# Changing a minibinder against the N-acyltransferase YncA

The starting design was a helical, 66-residue minibinder that rested its second and third helices against the N-acyltransferase YncA.

Target sequence: MSSSRPAHSCRPSSSTASVSPASVESRCVGTELARCACNVRPVRDDDLPAITAIYAHHVLTGSASFEEVPPDEAEMRARCAKVRDAGLPYLVAEHEGRVLGYAYATHYRPRSAYRFTLEDSVYIAADAIGQGVGRALLLTLIARCEGGPWRQLIANVGDSGNRASLALHAACGFEHAGTLKSVGFKFGRWVDTVLMQRPLNAGDTSLPE

Starting design: DFDDFLDEFFDQLDDDEQEAVEMVLDVLDDEEPGVNEATANAFRSILSVYGAYNDSQEDLFEKYLQ

Modelled complex:
Amino acid sequence: MSSSRPAHSCRPSSSTASVSPASVESRCVGTELARCACNVRPVRDDDLPAITAIYAHHVLTGSASFEEVPPDEAEMRARCAKVRDAGLPYLVAEHEGRVLGYAYATHYRPRSAYRFTLEDSVYIAADAIGQGVGRALLLTLIARCEGGPWRQLIANVGDSGNRASLALHAACGFEHAGTLKSVGFKFGRWVDTVLMQRPLNAGDTSLPE
Amino acid sequence: DFDDFLDEFFDQLDDDEQEAVEMVLDVLDDEEPGVNEATANAFRSILSVYGAYNDSQEDLFEKYLQ
């Protein structure tokens, strides 16, 4: 009696290397592709006020960011431009014109030996938490990163008590790689950074071109 | 079955660990969640963060592996 899975009319058949990130976003708007009613798409310039507000909330109220002073919109536009100029994905989740969250990838570190390794960042508006937005963003981001030459994706999760982010990444195929104890200091307390990692594409089972 | 697995698995966890695993289950949007490699990897990963993953849980996965 417990086989009541809902049907998902736009869900792509098991992940394939040929599925383009753009077709996932554009083809499934307004369907039950995700558990939330949001649409995940590339960022537009007019999303940046909402993105700035979302990030400011997390800077001021949590340890998902180790920044203590929220950047203004001009700084956030510059950061977004840097990601787009690098050819890396920067995505928003939106519903009826409202930005519910955003996610993007950056190069993990600047030295050339790291050139096949990315880091993800995911931020959800406070009133949209618990609605599947993070999963929709992170799965779409992963699919976009699999469209490129990258082989590893790293998450730096601020504070080991951030169960929501840890659970999101664990459920999306990330493994616990390690915990850096007490490397941050915020809100008058020491906070950890949890490192999580998953492969992209073939991972380390083949050499890159 | 998966419900029997969860009953035994949660018996090994304290309340905080069980909440973390339940959050992982909430995020796993599989059509048929069950005892499989993806679920096992996700549970290992979240419990490893708490230093709470051990051989007893691994043995339990092997007992129920589909």
């Amino acid at each position: 009696m417990s086989s009541s899975r809902p049907a998902h009319s736009c869900r792509p058949s098991s992940s394939t290397a040929s599925v383009s990130p753009a077709s996932v976003e554009s083809r499934c708007v307004g369907t039950e592709l995700a558990r939330c009613a949001c649409n995940v798409r590339p960022v537009r310039d007019d999303d940046l006020p909402a993105i700035t507000a979302i990030y400011a909330h997390h800077v001021l109220t949590g340890s998902a960011s180790f920044e203590e002073v929220p950047p203004d919109e001009a700084e956030m536009r510059a950061r977004c431009a840097k990601v787009r100029d690098a050819g890396l994905p920067y995505l928003v989740a939106e519903h009826e014109g409202r930005v519910l969250g955003y996610a993007y990838a950056t190069h993990y570190r600047p030295r050339s030996a790291y050139r096949f390794t990315l880091e993800d960042s995911v931020y959800i508006a406070a009133d949209a938490i618990g609605q599947g937005v993070g999963r929709a963003l992170l799965l779409t981001l992963i699919a976009r990163c699999e469209g490129g030459p990258w082989r590893q994706l790293i998450a730096n999760v601020g504070d080991s008590g951030n169960r929501a982010s840890l659970a999101l990444h664990a459920a999306c195929g990330f493994e616990h790689a390690g915990t850096l104890k007490s490397v941050g200091f915020k809100f008058g307390r020491w906070v950890d950074t949890v490192l999580m990692q998953r492969p992209l594409n073939a991972g380390d089972t083949s050499l890159p071109e | 079955d998966f419900d029997d697995f969860l009953d035994e698995f949660f018996d090994q966890l304290d309340d905080d660990e069980q909440e973390a695993v339940e959050m992982v289950l909430d995020v796993l949007d599989d059509e048929e969640p069950g005892v499989n490699e993806a679920t096992a990897n996700a549970f290992r990963s979240i419990l490893s963060v708490y230093g709470a993953y051990n051989d007893s849980q691994e043995d339990l996965f092997e007992k129920y592996l589909q």

All structures were predicted, and each change was judged from the modelled interface rather than measured.

Binder helix 2 lay along a target helix, with D16 and E19 forming salt bridges to target R163, and M23, V24, V27 and L28 covering a patch around target A164, A167, L168 and A171. On helix 3, S45 and S48 hydrogen-bonded to the target strand at H176, while I46 and V49 met target L166.

## Candidate 1: M to A at position 23, E to D at 31, G to E at 34, A to E at 38

Of these binder residues, only M23 had steady partners, target R163 and A164. The candidate ranked higher and became the running best. In a shifted pose, A23 still met target R163 and D31 paired with target R35, though D16 lost its salt bridge. The new pairing may have helped, but no change was isolated.

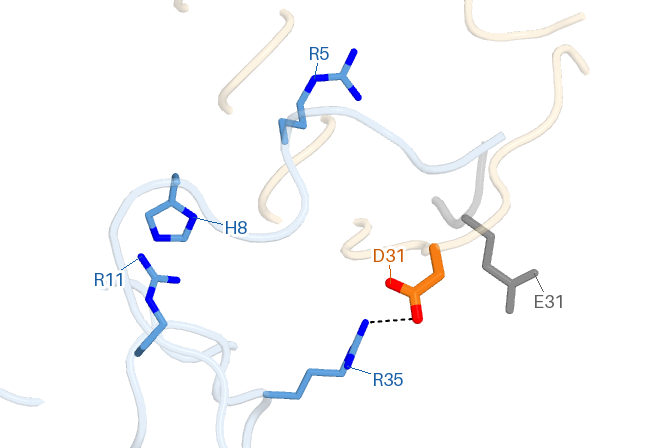
E to D at position 31, old side chain gray and new orange, with target R5, H8, R11 and R35 in blue. Only one of the repeated predictions is pictured each time, with dashes for its possible hydrogen bonds; the text follows the consensus of the predictions, so the two can differ.

## Candidate 2: D to P at position 3, I to A at 46

Binder I46 had rested on target L166, while D3 had no partner. The pair was predicted to bind far worse. A46 only grazed target A170, and S48 lost a hydrogen bond to target H176. Alanine was probably too short to fill the site, although the proline may also have mattered.

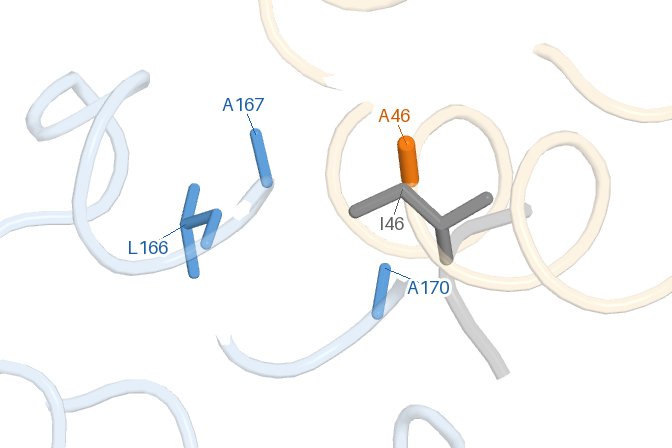
I to A at position 46, with target L166, A167 and A170.

## Candidate 3: D to I at position 3, V to M at 24, L to Q at 25, S to T at 45

Binder V24 had touched target A167, and S45 had touched target A170 while hydrogen-bonding to the backbone of target F174 and H176. This candidate underperformed badly in silico and could not be placed reliably. Extra bulk at 24 or 45 may have crowded a close fit.

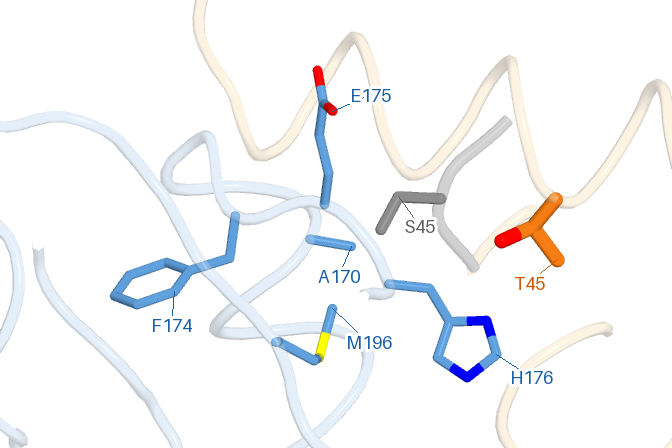
S to T at position 45, overlaid on the earlier pose with target A170, F174 and H176.

## Candidate 4: F to L at position 2, D to H at 3, E to D at 38, S to N at 45

Binder S45 had bonded to the target backbone and E38 had brushed target A171, while the other two lacked partners. The changes were computed to be highly unfavorable. No dependable pose emerged. Asparagine, though polar, may not have reproduced the geometry of serine's short hydroxyl side chain.

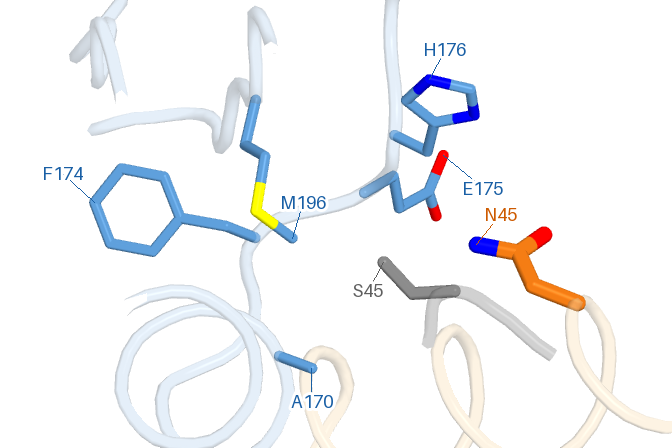
S to N at position 45, overlaid on the earlier pose with target F174, E175 and H176.

## Candidate 5: D to E at position 16, V to A at 49

Binder V49 had nestled among target L166, H176 and V194, whereas D16 only skimmed target R163. The changes were expected to reduce affinity sharply, and the binder's placement became uncertain. Removing valine's two methyl groups plausibly left a largely hydrophobic site underfilled.

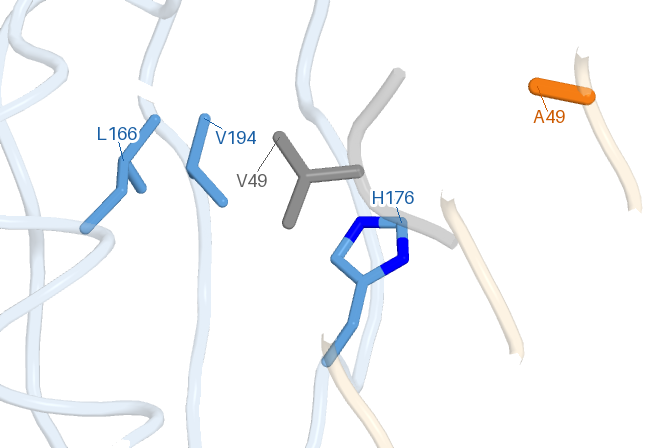
V to A at position 49, overlaid on the earlier pose with target L166, H176 and V194.

## Candidate 6: D to E at position 3, F to L at 9

Neither residue, both in binder helix 1, had steadily touched YncA. The candidate ranked about level with the running best and was not kept. The replacements also lacked partners. D31 lost its salt bridge to target R35, suggesting that this pairing was dispensable.

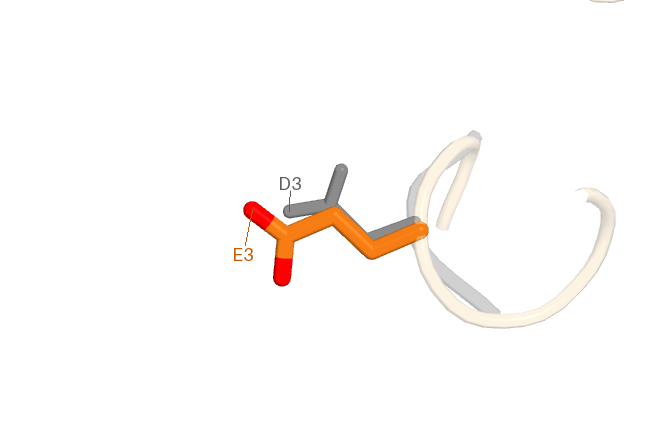
D to E at position 3, with the old binder overlaid on the new pose and no target residue nearby.

## Candidate 7: L to F at position 28, V to I at 49

Binder L28 had covered target A171, and V49 had met target L166, H176 and V194. The pair outperformed the running best in silico and replaced it. F28 stayed on target A171. I49 kept valine's partners, reached target M196 and gained a backbone hydrogen bond with target H176, while S45 picked up target E175. Isoleucine's extra carbon probably filled the site better, though F28 may have contributed.

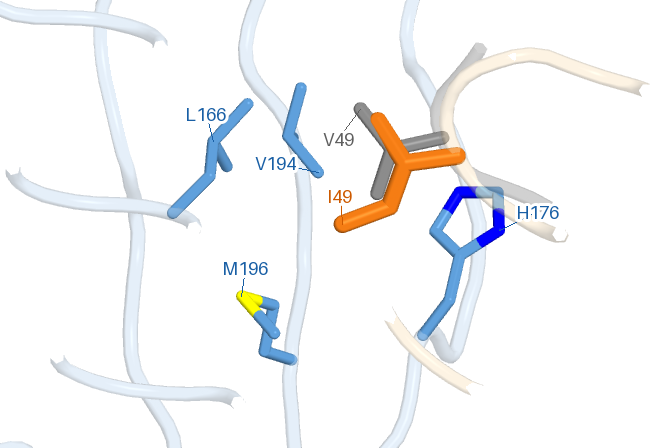
V to I at position 49, with target L166, H176, V194 and M196.

## Candidate 8: L to V at position 25, D to E at 30

Binder L25, in helix 2, and D30, in the following loop, had no lasting target contacts. The candidate ranked lower. Neither replacement gained a partner, and S45 slipped off target E175. Valine's weaker preference for helices was one possible cause.

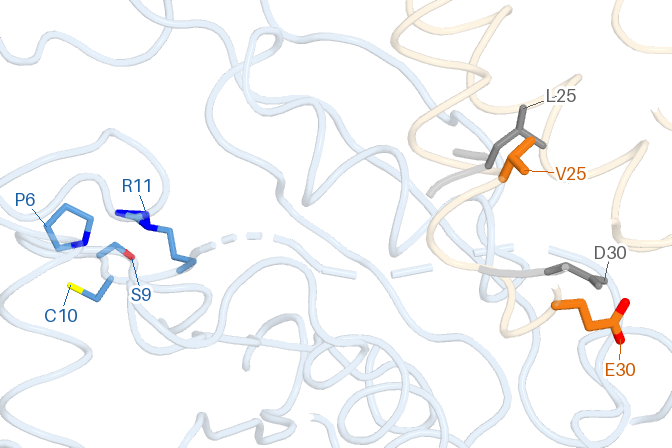
L to V at position 25 and D to E at 30, with target P6, S9, C10 and R11.

## Candidate 9: D to F at position 11, D to L at 29

Binder D29 had lightly touched target R11 and R35, while D11 was unengaged. Predicted binding was much worse. L29 lay against target R35 and made a backbone hydrogen bond with it, but I49 lost its bond to target H176. Removing a negative charge near arginines may have been costly.

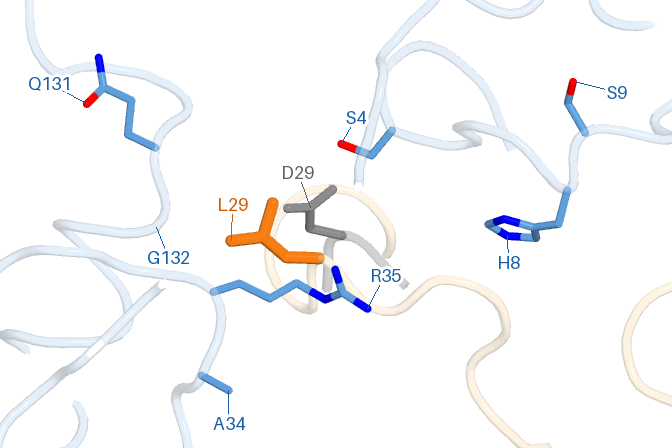
D to L at position 29, with target residues including H8, A34 and R35.

## Candidate 10: D to Y at position 30, E to K at 32, E to A at 34, E to Y at 38

Among these acidic binder residues, only E38 had even grazed the target, at A171. The set was computed to be strongly unfavorable. No replacement found a steady partner, and E19 lost its packing against target R163. Shedding so much negative charge may have weakened attraction to the target's arginines.

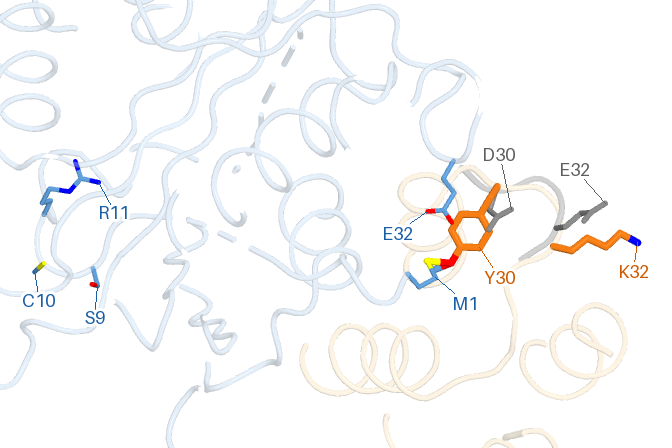
D to Y at position 30 and E to K at 32, with target M1, S9, C10, R11 and E32.

## Candidate 11: L to M at position 13, I to L at 46

Binder I46 had leaned on target L166, and loop residue L13 had no partner. The candidate ranked far lower. L46 still met target L166, while E19 lost packing against target R163. These contacts did little to explain so large a drop.

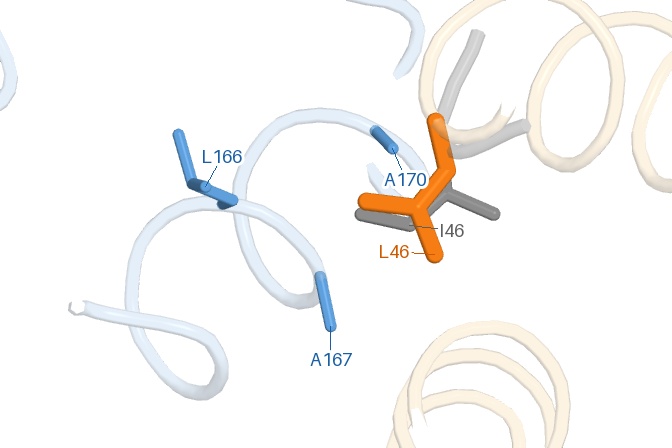
I to L at position 46, with target L166, A167 and A170.

## Candidate 12: F to Y at position 10, L to F at 13, A to V at 20, V to L at 27

Binder V27 had fitted among target R135, A167, L168 and A171, and A20 had just reached target R163. The four changes were expected to reduce affinity greatly, and they yielded no trustworthy pose. Larger side chains may have pushed helix 2 off the target or disturbed the binder's fold.

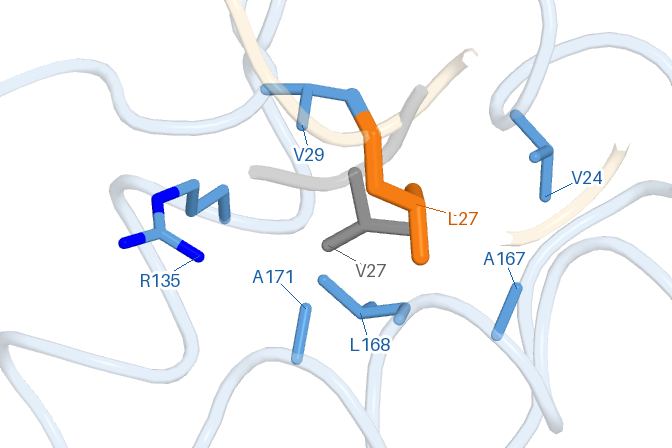
V to L at position 27, with target R135, A167, L168 and A171.

## Candidate 13: E to Y at position 19, E to R at 38

Binder E19 had formed a salt bridge with target R163, and E38 had brushed target A171. The pair was predicted to bind worse. Y19 lay against the arginine without pairing with its charge, R38 found no partner, and I49 lost its backbone hydrogen bond. Poorer charge complementarity was a likely cause.

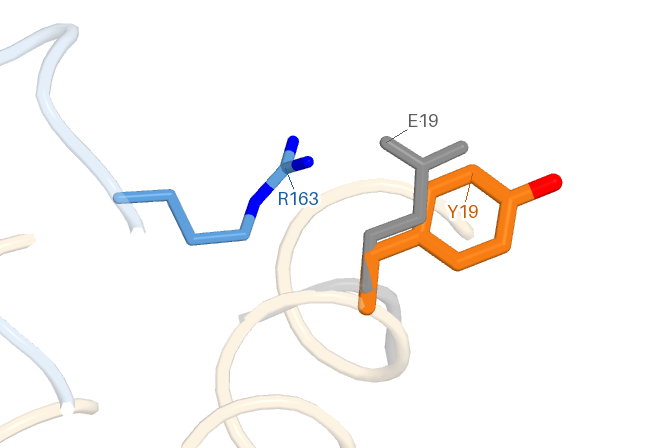
E to Y at position 19, with target R163.

## Candidate 14: D to G at position 29, D to E at 31

Binder D29 had skimmed target R11 and R35, and D31 had sat near the like-charged target E32. The candidate underperformed in silico. G29 made only slight contact with target R35, and E31 had no steady partner. Glycine may have loosened the loop while removing a useful charge.

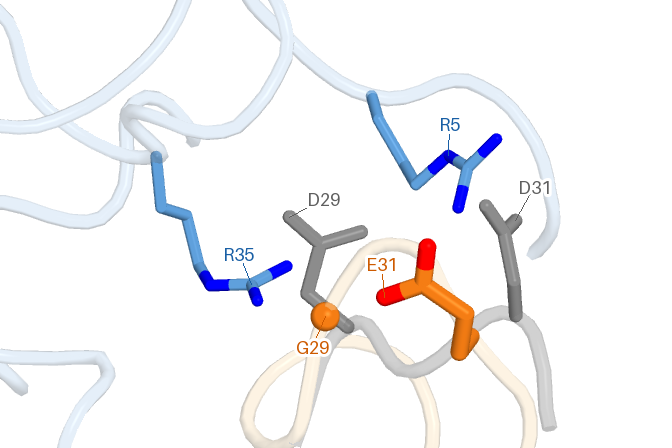
D to G at position 29 and D to E at 31, with the old binder overlaid on the new pose near target R5 and R35.

## Candidate 15: L to V at position 6, F to K at 10, D to S at 11, S to I at 45

Of these, only binder S45 had engaged the target, at E175 and the backbone of F174 and H176. The candidate ranked far below the running best. I45 touched target A170 and E175 but had no hydroxyl to offer, and S48 and I49 lost hydrogen bonds to target H176. New salt bridges from D16 and E38 apparently could not compensate, though the helix 1 changes may also have hurt.

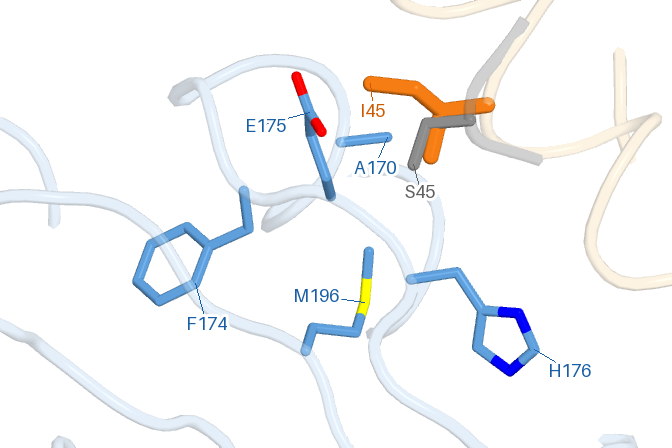
S to I at position 45, with target A170, F174, E175 and H176.

## Candidate 16: Q to N at position 12, A to P at 23, V to T at 24, E to R at 34

Binder A23 and V24 had rested on target R163 and A167, respectively, and the others had no partners. The changes were computed to be very unfavorable, leaving the pose unresolved. Proline could have distorted helix 2, and threonine would have brought a hydroxyl to a nonpolar contact.

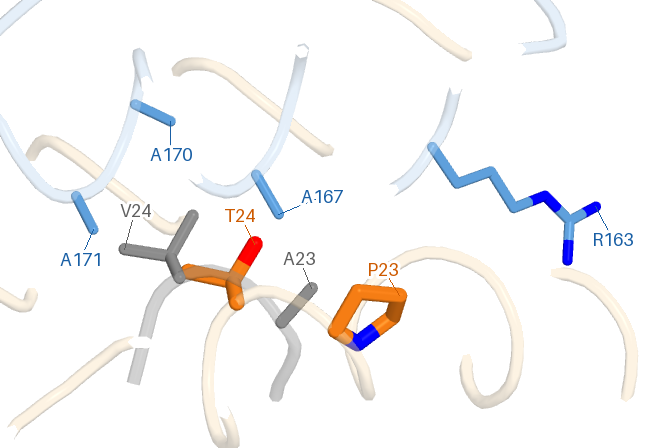
A to P at position 23 and V to T at 24, with target R163, A167, A170 and A171.

## Candidate 17: F to L at position 28, I to A at 49

Binder F28 had covered target A171, and I49 had met target L166, H176, V194 and M196. The candidate was predicted to bind far worse, with no reliable placement. It differed from candidate 1 only by alanine in place of valine at 49, which pointed to a need for hydrophobic bulk there.

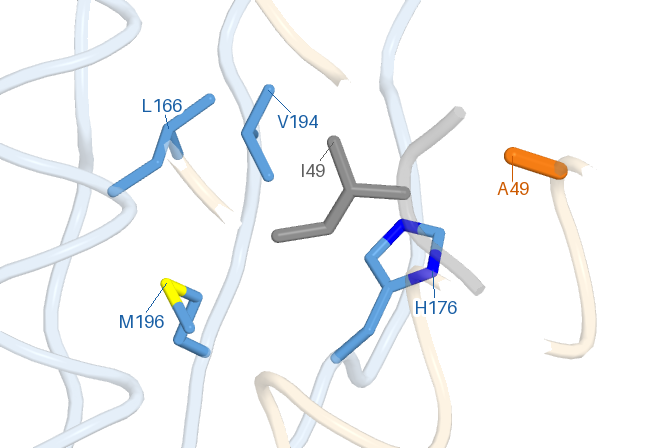
I to A at position 49, overlaid on the earlier pose with target L166, H176, V194 and M196.

## Candidate 18: F to L at position 9, D to Y at 30

Neither binder residue had held a steady target contact. The pair was expected to enhance affinity and became the running best. L9 remained unengaged, and Y30 only grazed target R135, too little to explain the gain. Each change had appeared before with different companions, L9 in a level candidate and Y30 in a much poorer one, so neither could be credited alone.

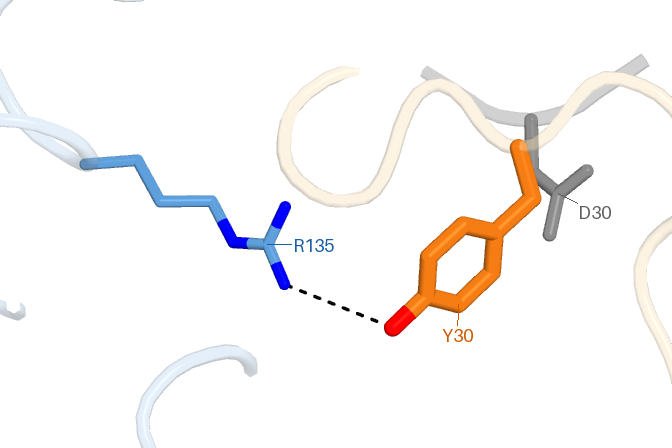
D to Y at position 30, with the old binder overlaid on the new pose beside target R135.

## The final design

Candidate 18 was the overall best, carrying the changes from candidates 1, 7 and 18. It ranked far higher than the start, and its interface was predicted with confidence.

Final design: DFDDFLDELFDQLDDDEQEAVEAVLDVFDYDEPEVNEETANAFRSILSIYGAYNDSQEDLFEKYLQ

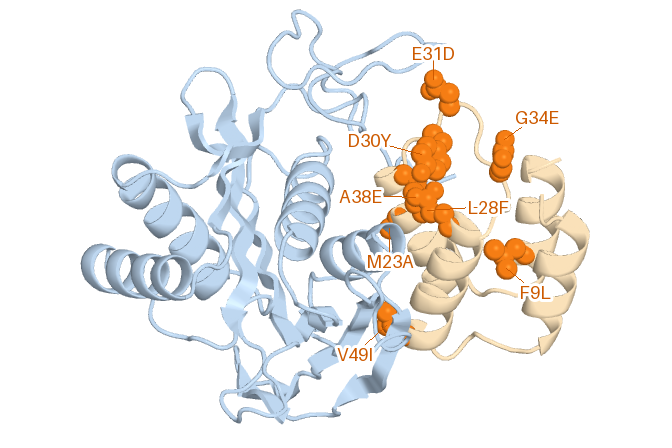
The final complex, with the target pale blue, the binder pale orange and side chains that differ from the start as orange spheres.

## What YncA wanted from a binder

On binder helix 3, the predictions favored a branched hydrophobic residue at 49, with isoleucine reaching target L166, H176, V194 and M196. They also favored keeping I46 against target L166 and a small hydroxyl side chain, serine, at 45 for the backbone of target F174 and H176, with S48 bonding alongside.

On helix 2, the favored pattern was compact nonpolar residues at 23, 24 and 27 against the alanine-rich target helix, with F28 over target A171. Acidic residues flanked this patch, E19 pairing with target R163 and D29 with target R35.

The clearest thing to avoid was alanine at 49. More tentatively, because the changes came in groups, the predictions disfavored larger residues at 24, 27 or 45, alanine or leucine at 46, proline within helix 2, and loss of the acids at 19 and 29.